# Exploring a minibinder for a restriction endonuclease domain-containing protein

The target is a restriction endonuclease domain-containing protein from Pseudomonadota.

Target sequence: MARAGRVVWTGLSLRAQVPGPTAQDPPQWCIAMPDVFSIRNTTVEAYVEPVVHEIKVRRADLLGDLKKPAKRAAYLDLGGACWYVLGNDARGRPVGQPDEIPVECGVMWLQEGQLSVARPAPRRPVERLPFAVWLELAKRTPHAVDGGDQAPLADLTGEPPPPEAGG

Starting binder: MSKKSNYTKKELIELAVLVTLIISDDRFIKAFDEIFNSSSSDSLSEKIEKFEKKLSKLFGKKIKKETIKMLILFYLENN

Predicted complex (target, then binder):
């Protein structure tokens, strides 16, 4: 194994197959844009474990997403895990409750300004990511954890102070 | 302005990316094991302080104590 850990992308456009409207219909193609997508850094295909995080910071967006099961089904069909990450609305209240999220997905939300697991995501076996997924991953630069002064590790406890030059 | 309870979508995406990268990183896992699973008689507070310093050195940026505690809890919940 060349390097342990997870490889993480944002900004992907995944071409995925979802179940047809009925069991007799063939799978259909759709475009799914996960907010965060990651896999294990492994040479064993069965250990790849894709993980999707869907970020919701507006109630209307959450409700709209919940009415569109095709994207969620595409993520679940990859195997691994699918998470909803619920922010707070403008009034400081969670945009949703864990029991509103399909049980096939995990839920993370903010507690006292910190990210916390509200409900663990079920893990699903994976045999092999589809070729179309690998092609998209190959076209995009994954995020990296740098060990230098320019590491992407910003203050994770909240919004950075407003920049002085922002005026 | 004082206590932040709202994140933009971009900020929360960035947080999820960083948490995923850090808690799955071999350097994080090894440092956690060396400090928290050692036979040392250090108190929990002393172990957290050592862990904070080690992670800041490994990742090249000072990480706040609240963030360290969040990462520890998140790591343990995903084990």
């Amino acid at each position: 194994m060349a390097r342990a850990g997870r490889v993480v992308w944002t900004g992907l456009s995944l071409r995925a197959q979802v179940p047809g409207p009925t069991a007799q219909d063939p799978p259909q193609w759709c475009i799914a844009m996960p907010d965060v997508f990651s896999i294990r850094n492994t040479t064993v295909e069965a250990y790849v474990e894709p993980v999707v995080h869907e970020i919701k910071v507006r109630r209307a967006d959450l409700l709209g997403d919940l009415k569109k099961p095709a994207k969620r089904a595409a993520y679940l069909d990859l195997g691994g895990a699918c998470w909803y990450v619920l922010g707070n609305d403008a009034r400081g209240r969670p945009v949703g409750q864990p029991d509103e999220i399909p049980v096939e997905c995990g839920v993370m939300w903010l507690q006292e300004g910190q990210l916390s697991v509200a409900r663990p995501a079920p893990r699903r076996p994976v045999e092999r990511l589809p070729f179309a997924v690998w092609l998209e991953l190959a076209k995009r630069t994954p995020h990296a954890v740098d060990g230098g002064d320019q590491a992407p590790l910003a203050d994770l406890t909240g919004e950075p102070p407003p920049p002085e030059a922002g005026g | 302005m004082s206590k932040k309870s709202n994140y933009t979508k971009k900020e929360l995406i960035e947080l999820a990316v960083l948490v995923t990268l850090i808690i799955s990183d071999d350097r994080f896992i090894k440092a956690f094991d060396e400090i928290f699973n050692s036979s040392s008689s250090d108190s929990l507070s002393e172990k957290i302080e050592k862990f904070e310093k080690k992670l800041s050195k490994l990742f090249g940026k000072k990480i706040k104590k609240e963030t360290i505690k969040m990462l520890i809890l998140f790591y343990l919940e995903n084990n």

All structures and binding effects here are computed predictions, not measurements.

## Helix 4 and the target's G113 to V117 stretch

Binder E77, in helix 4, rests against target V117. True or false: with E77K, predicted binding falls below that of the parent sequence, meaning the best design so far? False; it is about the same, so the starting binder remains the parent.

K77 only grazes target S116, and the pose shifts. Binder M70 and L73 gain contacts with target Q114, while binder Y7 loses its hydrogen bond to the backbone of target G113. These gains and losses may cancel.

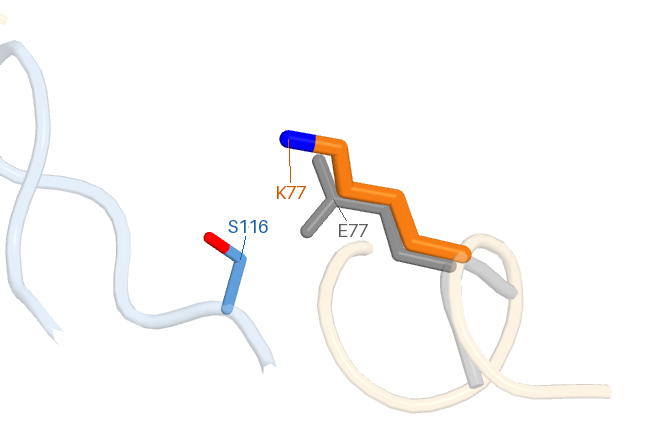
E77K near target S116, with the old binder laid onto the new pose, the old side chain gray, the new one orange and the target blue. Each close-up shows one of several predicted models, with close polar atoms joined by dashes; only those that persist from model to model count as bonds in the text.

Binder M70 lies against target Q114 and L115. Would M70Q make the binder better? Probably not; modelled binding looks unchanged, and methionine stays.

In a shifted pose, Q70 still touches target Q114, leaves L115 and hydrogen-bonds to the backbone of G113. Binder Y7 loses its own bond to that residue, so the new amide may simply trade one polar contact for another.

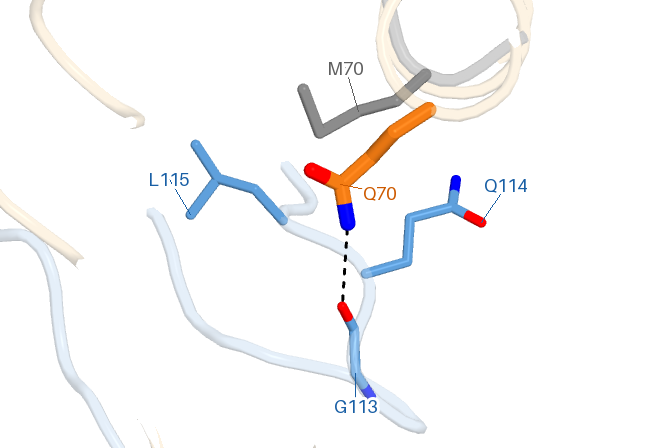
M70Q beside target G113, Q114 and L115.

Binder T67, also in helix 4, touches target L156. Does T67Y weaken or strengthen binding? It strengthens predicted binding, and this variant becomes the parent sequence.

Y67 itself has no consistent partner on the target. Elsewhere, binder L12 meets target L110, and binder D26 gains contact with target A2 and a backbone hydrogen bond with R3. The links from binder Y7 to target G113 and from binder E77 to target V117 disappear. The larger ring may act indirectly, by changing how the binder settles.

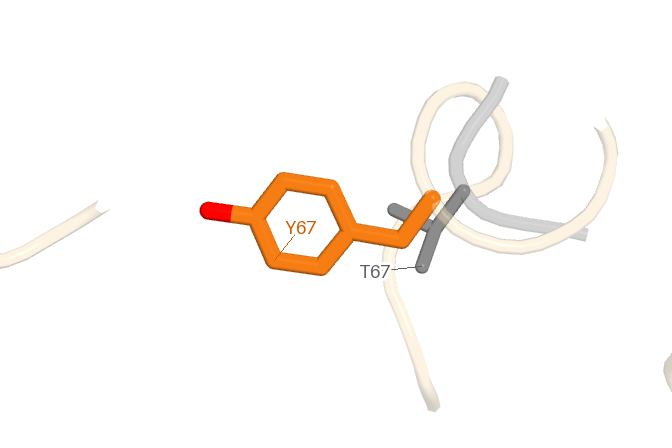
T67Y, with the old binder laid onto the new pose and no target residue close enough to draw.

## Helices 1 and 3, facing target D35 and V145

Binder K9, in helix 1, forms a salt bridge with target D35 and lies along I55 and V57. True or false: with K9Y, the binder is expected to bind less well than the parent sequence. True, and by a wide margin, so lysine stays.

The variant has no reliably modelled position on the target, so its contacts cannot be read. Lysine offers a flexible hydrocarbon stem with a positive tip, and losing that combination beside an aspartate is a plausible cause.

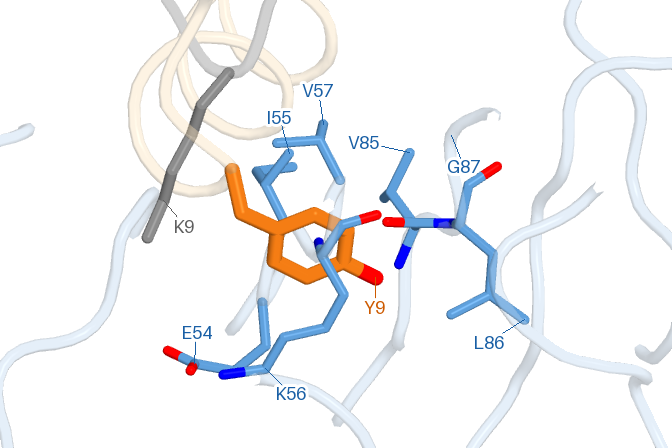
K9Y laid onto the earlier design's pose, with target I55, V57, V85 and their neighbours.

Binder F59, in helix 3, sits against target V145. Would F59K improve the binder? Probably not; predicted binding holds level, and the swap is set aside.

K59 only skims target H143 through D146, while binder I13 picks up a contact with target T10. The aromatic contact at this position appears dispensable.

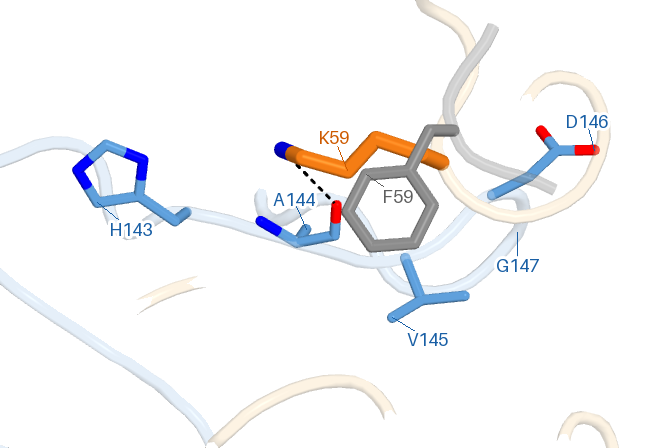
F59K beside the target stretch from H143 to G147.

Does K9L, which replaces the binder lysine touching target D35, I55 and V57, weaken or strengthen binding? It greatly weakens predicted binding, and the parent sequence keeps K9.

Again, no dependable pose emerges. Leucine could in principle suit the nonpolar I55 and V57 of the target, but like tyrosine it cannot form a salt bridge. Together, the two rounds suggest that hydrophobic bulk is no substitute for the charge here.

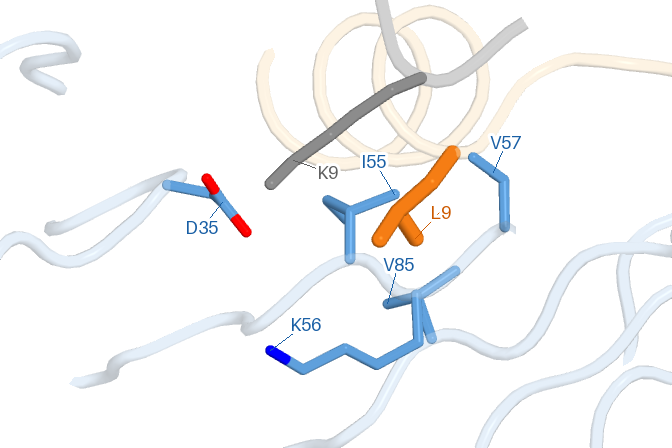
K9L laid onto the earlier design's pose, with target D35, I55, K56, V57 and V85.

## The end of helix 1 and the target's N-terminus

Binder S24 touches target R6 and shares a backbone-to-backbone hydrogen bond with G5. True or false: S24G lowers predicted binding. False; it stays about level, and serine is retained.

Binder G24 makes only glancing contact with target R3, A4 and G5. Glycine has no side chain and tends to loosen a helix, which may matter little at the helix's end.

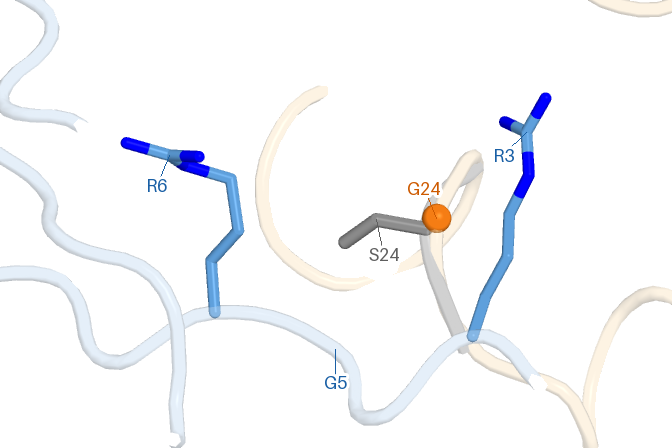
S24G with target R3, G5 and R6.

Next door, binder I23 just brushes target R3. Would I23L make the binder better? Probably, yes; computed binding improves, and I23L joins T67Y in the parent sequence.

The backbone of L23 now hydrogen-bonds to target R3, while binder L58 loses a backbone bond with target D146. Because the new bond comes from the main chain, the side chain's role is probably indirect. Leucine branches farther from the backbone than isoleucine and generally fits helices better, which may help position this turn.

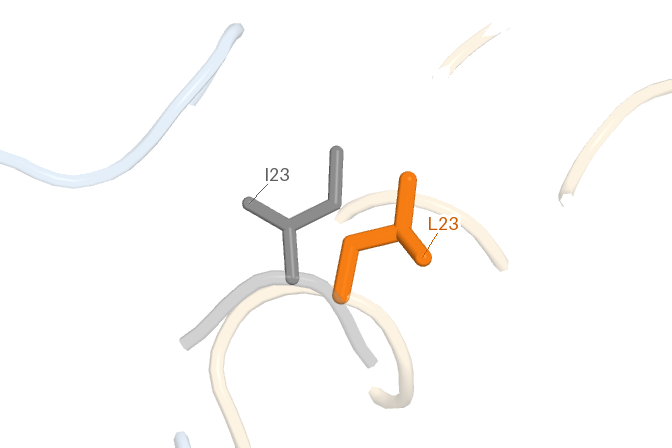
I23L, with no target residue close enough to draw.

## The binder's N-terminal loop at target N88

Binder S5 hydrogen-bonds through its backbone to target N88. Does S5T weaken or strengthen binding? Neither; the prediction is steady, and the swap is not kept.

T5 makes the same bond, and binder N78 gains a contact with target V117. A main-chain bond in a loop probably cares little about threonine's extra methyl group.

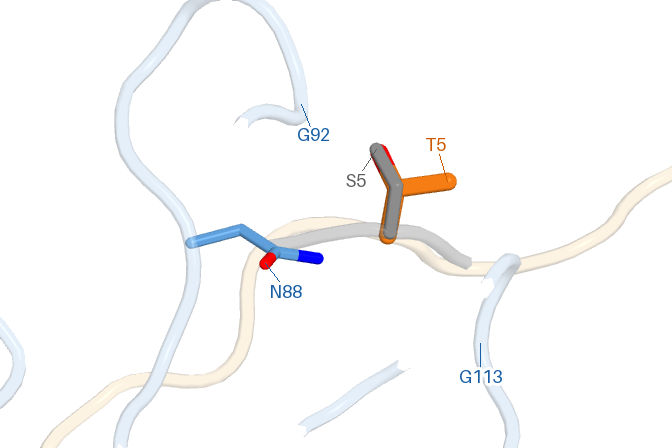
S5T with target N88, G92 and G113.

## The face of helix 1 along target V8 and D35

Binder L21 nestles against target V8 and V145. True or false: with L21K, the binder no longer binds as well as the parent sequence. False; it is predicted to bind about as well, and leucine stays.

K21 keeps both contacts and adds a hydrogen bond to the backbone of target R6. The pose shifts, bringing gains such as binder L18 against target V145, and losses such as the salt bridge and backbone bond between binder D26 and target R3. Lysine's long stem seems able to stand in for leucine.

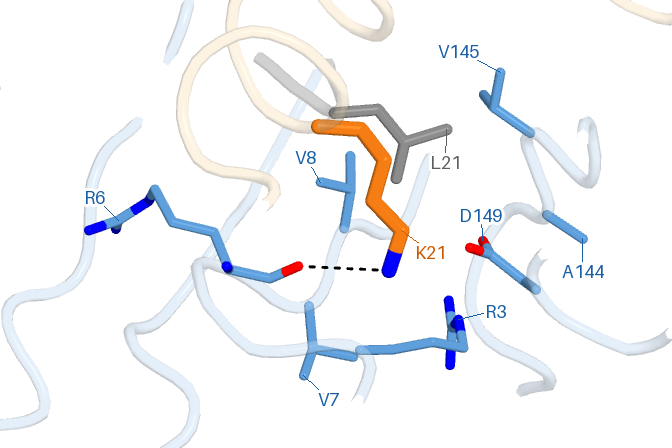
L21K among target residues including R6, V8 and V145.

Would L21E, at the same binder position against target V8 and V145, make a better binder? Probably not; modelled binding looks worse, and the swap is dropped.

E21 hardly reaches target R6 and V8, the pose moves, and binder L15 loses contact with target L115. Since lysine is tolerated, simply being charged is unlikely to be the problem. Glutamate's shorter stem and negative tip probably cover the valines poorly.

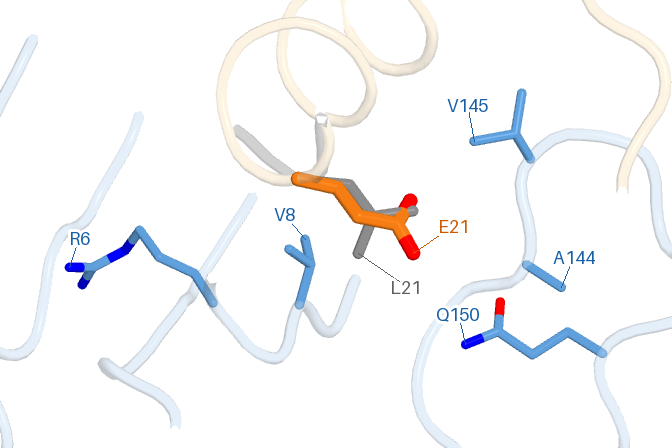
L21E with target R6, V8, A144, V145 and Q150.

Binder I13 leans on target D35 and I55. Does I13R weaken or strengthen binding? Neither, by the prediction, so the parent sequence stands.

R13 forms a salt bridge with target D35 and touches T10, but gives up I55. The new charge pair may only repay the lost hydrophobic contact, especially as binder K9 already partners that aspartate.

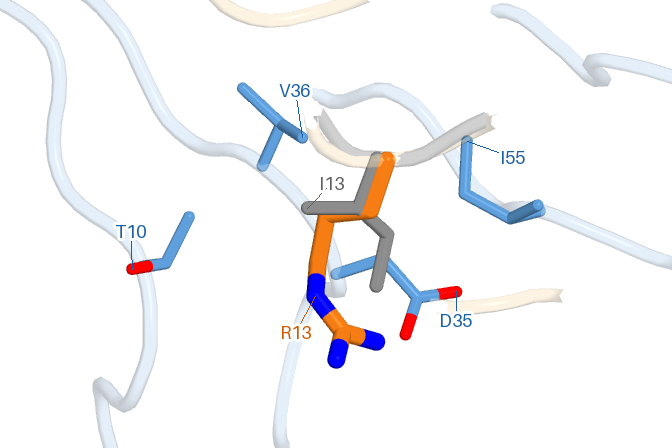
I13R with target T10, D35, V36 and I55.

## Helices 2 and 4, facing target loops and strands

Binder R27, in helix 2, hydrogen-bonds to the backbone of target D149. True or false: R27H is expected to bind less well than the parent sequence. True, and arginine stays.

H27 merely brushes target G147. The salt bridge from binder D26 to target R3 also goes, as does the contact between binder K3 and target E112. Histidine is probably too short to reach the backbone that arginine holds.

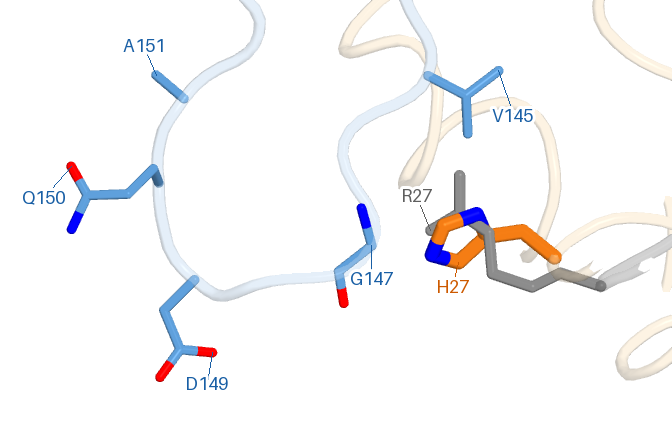
R27H with target V145, G147, D149, Q150 and A151.

Binder F74, in helix 4, is surrounded by target M108, L115, S116, V117 and G166. Would F74K improve the binder? Probably not; predicted binding is far worse, and phenylalanine is kept.

K74 retains only target M108. Binder N6 also loses its hydrogen bond to the backbone of target D89, and binder D26 its salt bridge with target R3. A broad ring seems to fill this largely nonpolar patch in a way that a slender, charged chain cannot.

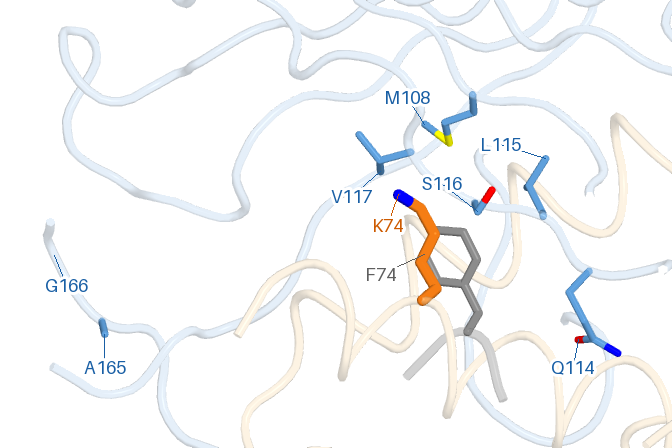
F74K among target residues including M108, L115, S116, V117 and G166.

Binder I29, in helix 2, has only faint contact with target R3. Does I29M weaken or strengthen binding? Neither; computed binding is steady, and isoleucine remains.

M29 finds no lasting target contact, and binder K3 parts from target E112. This position is probably too peripheral for an exchange of hydrophobic side chains to matter.

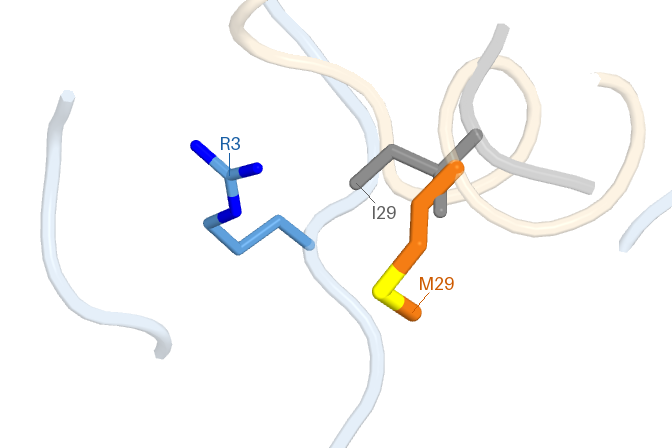
I29M near target R3.

## The binder's N-terminal loop at target E112

Binder K3 rests against target E112. True or false: K3A leaves the binder with a weaker hold on the target. False; it is predicted to bind just as well, and the parent sequence is unchanged.

Binder A3 has no stable contact with the target. The lysine's contact also vanishes in other rounds with level outcomes, so it probably contributes little despite the opposite charges.

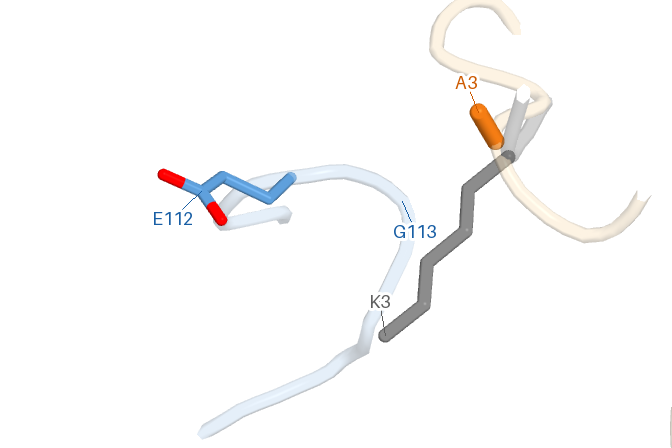
K3A with target E112 and G113.

## What the target wants from a binder

The best design overall is I23L+T67Y. It is predicted to bind better than the starting binder, and its interface is modelled with confidence.

Final binder: MSKKSNYTKKELIELAVLVTLILSDDRFIKAFDEIFNSSSSDSLSEKIEKFEKKLSKLFGKKIKKEYIKMLILFYLENN

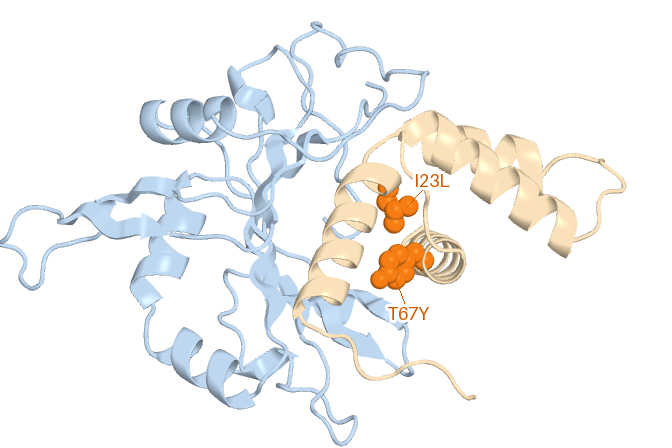
The whole final complex, with the target pale blue, the binder pale orange and the I23L+T67Y side chains as orange spheres.

The predictions most strongly favor keeping two binder anchors: lysine at 9, pairing with target D35 beside I55 and V57, and phenylalanine at 74, covering the target patch around M108, L115 and V117. They also favor a long hydrogen-bond donor, arginine, at binder position 27 to reach the backbone of target D149. Binder position 21 appears to need enough hydrocarbon to cover target V8 and V145, which leucine or lysine supplies. Binder L12, L15, V17 and T20 add further contacts along helix 1, though no round tests them.

Leucine at 23 and tyrosine at 67 are favored too, apparently for indirect reasons: each arrives with a new backbone hydrogen bond from the binder to target R3. Binder positions 3, 5, 13, 24, 29, 59, 70 and 77 each tolerate the one swap tried, without predicted gain, even when it adds a salt bridge or hydrogen bond.

The predictions argue against an uncharged residue such as tyrosine or leucine at binder position 9, lysine in place of the ring at 74, glutamate at 21, and the shorter histidine at 27.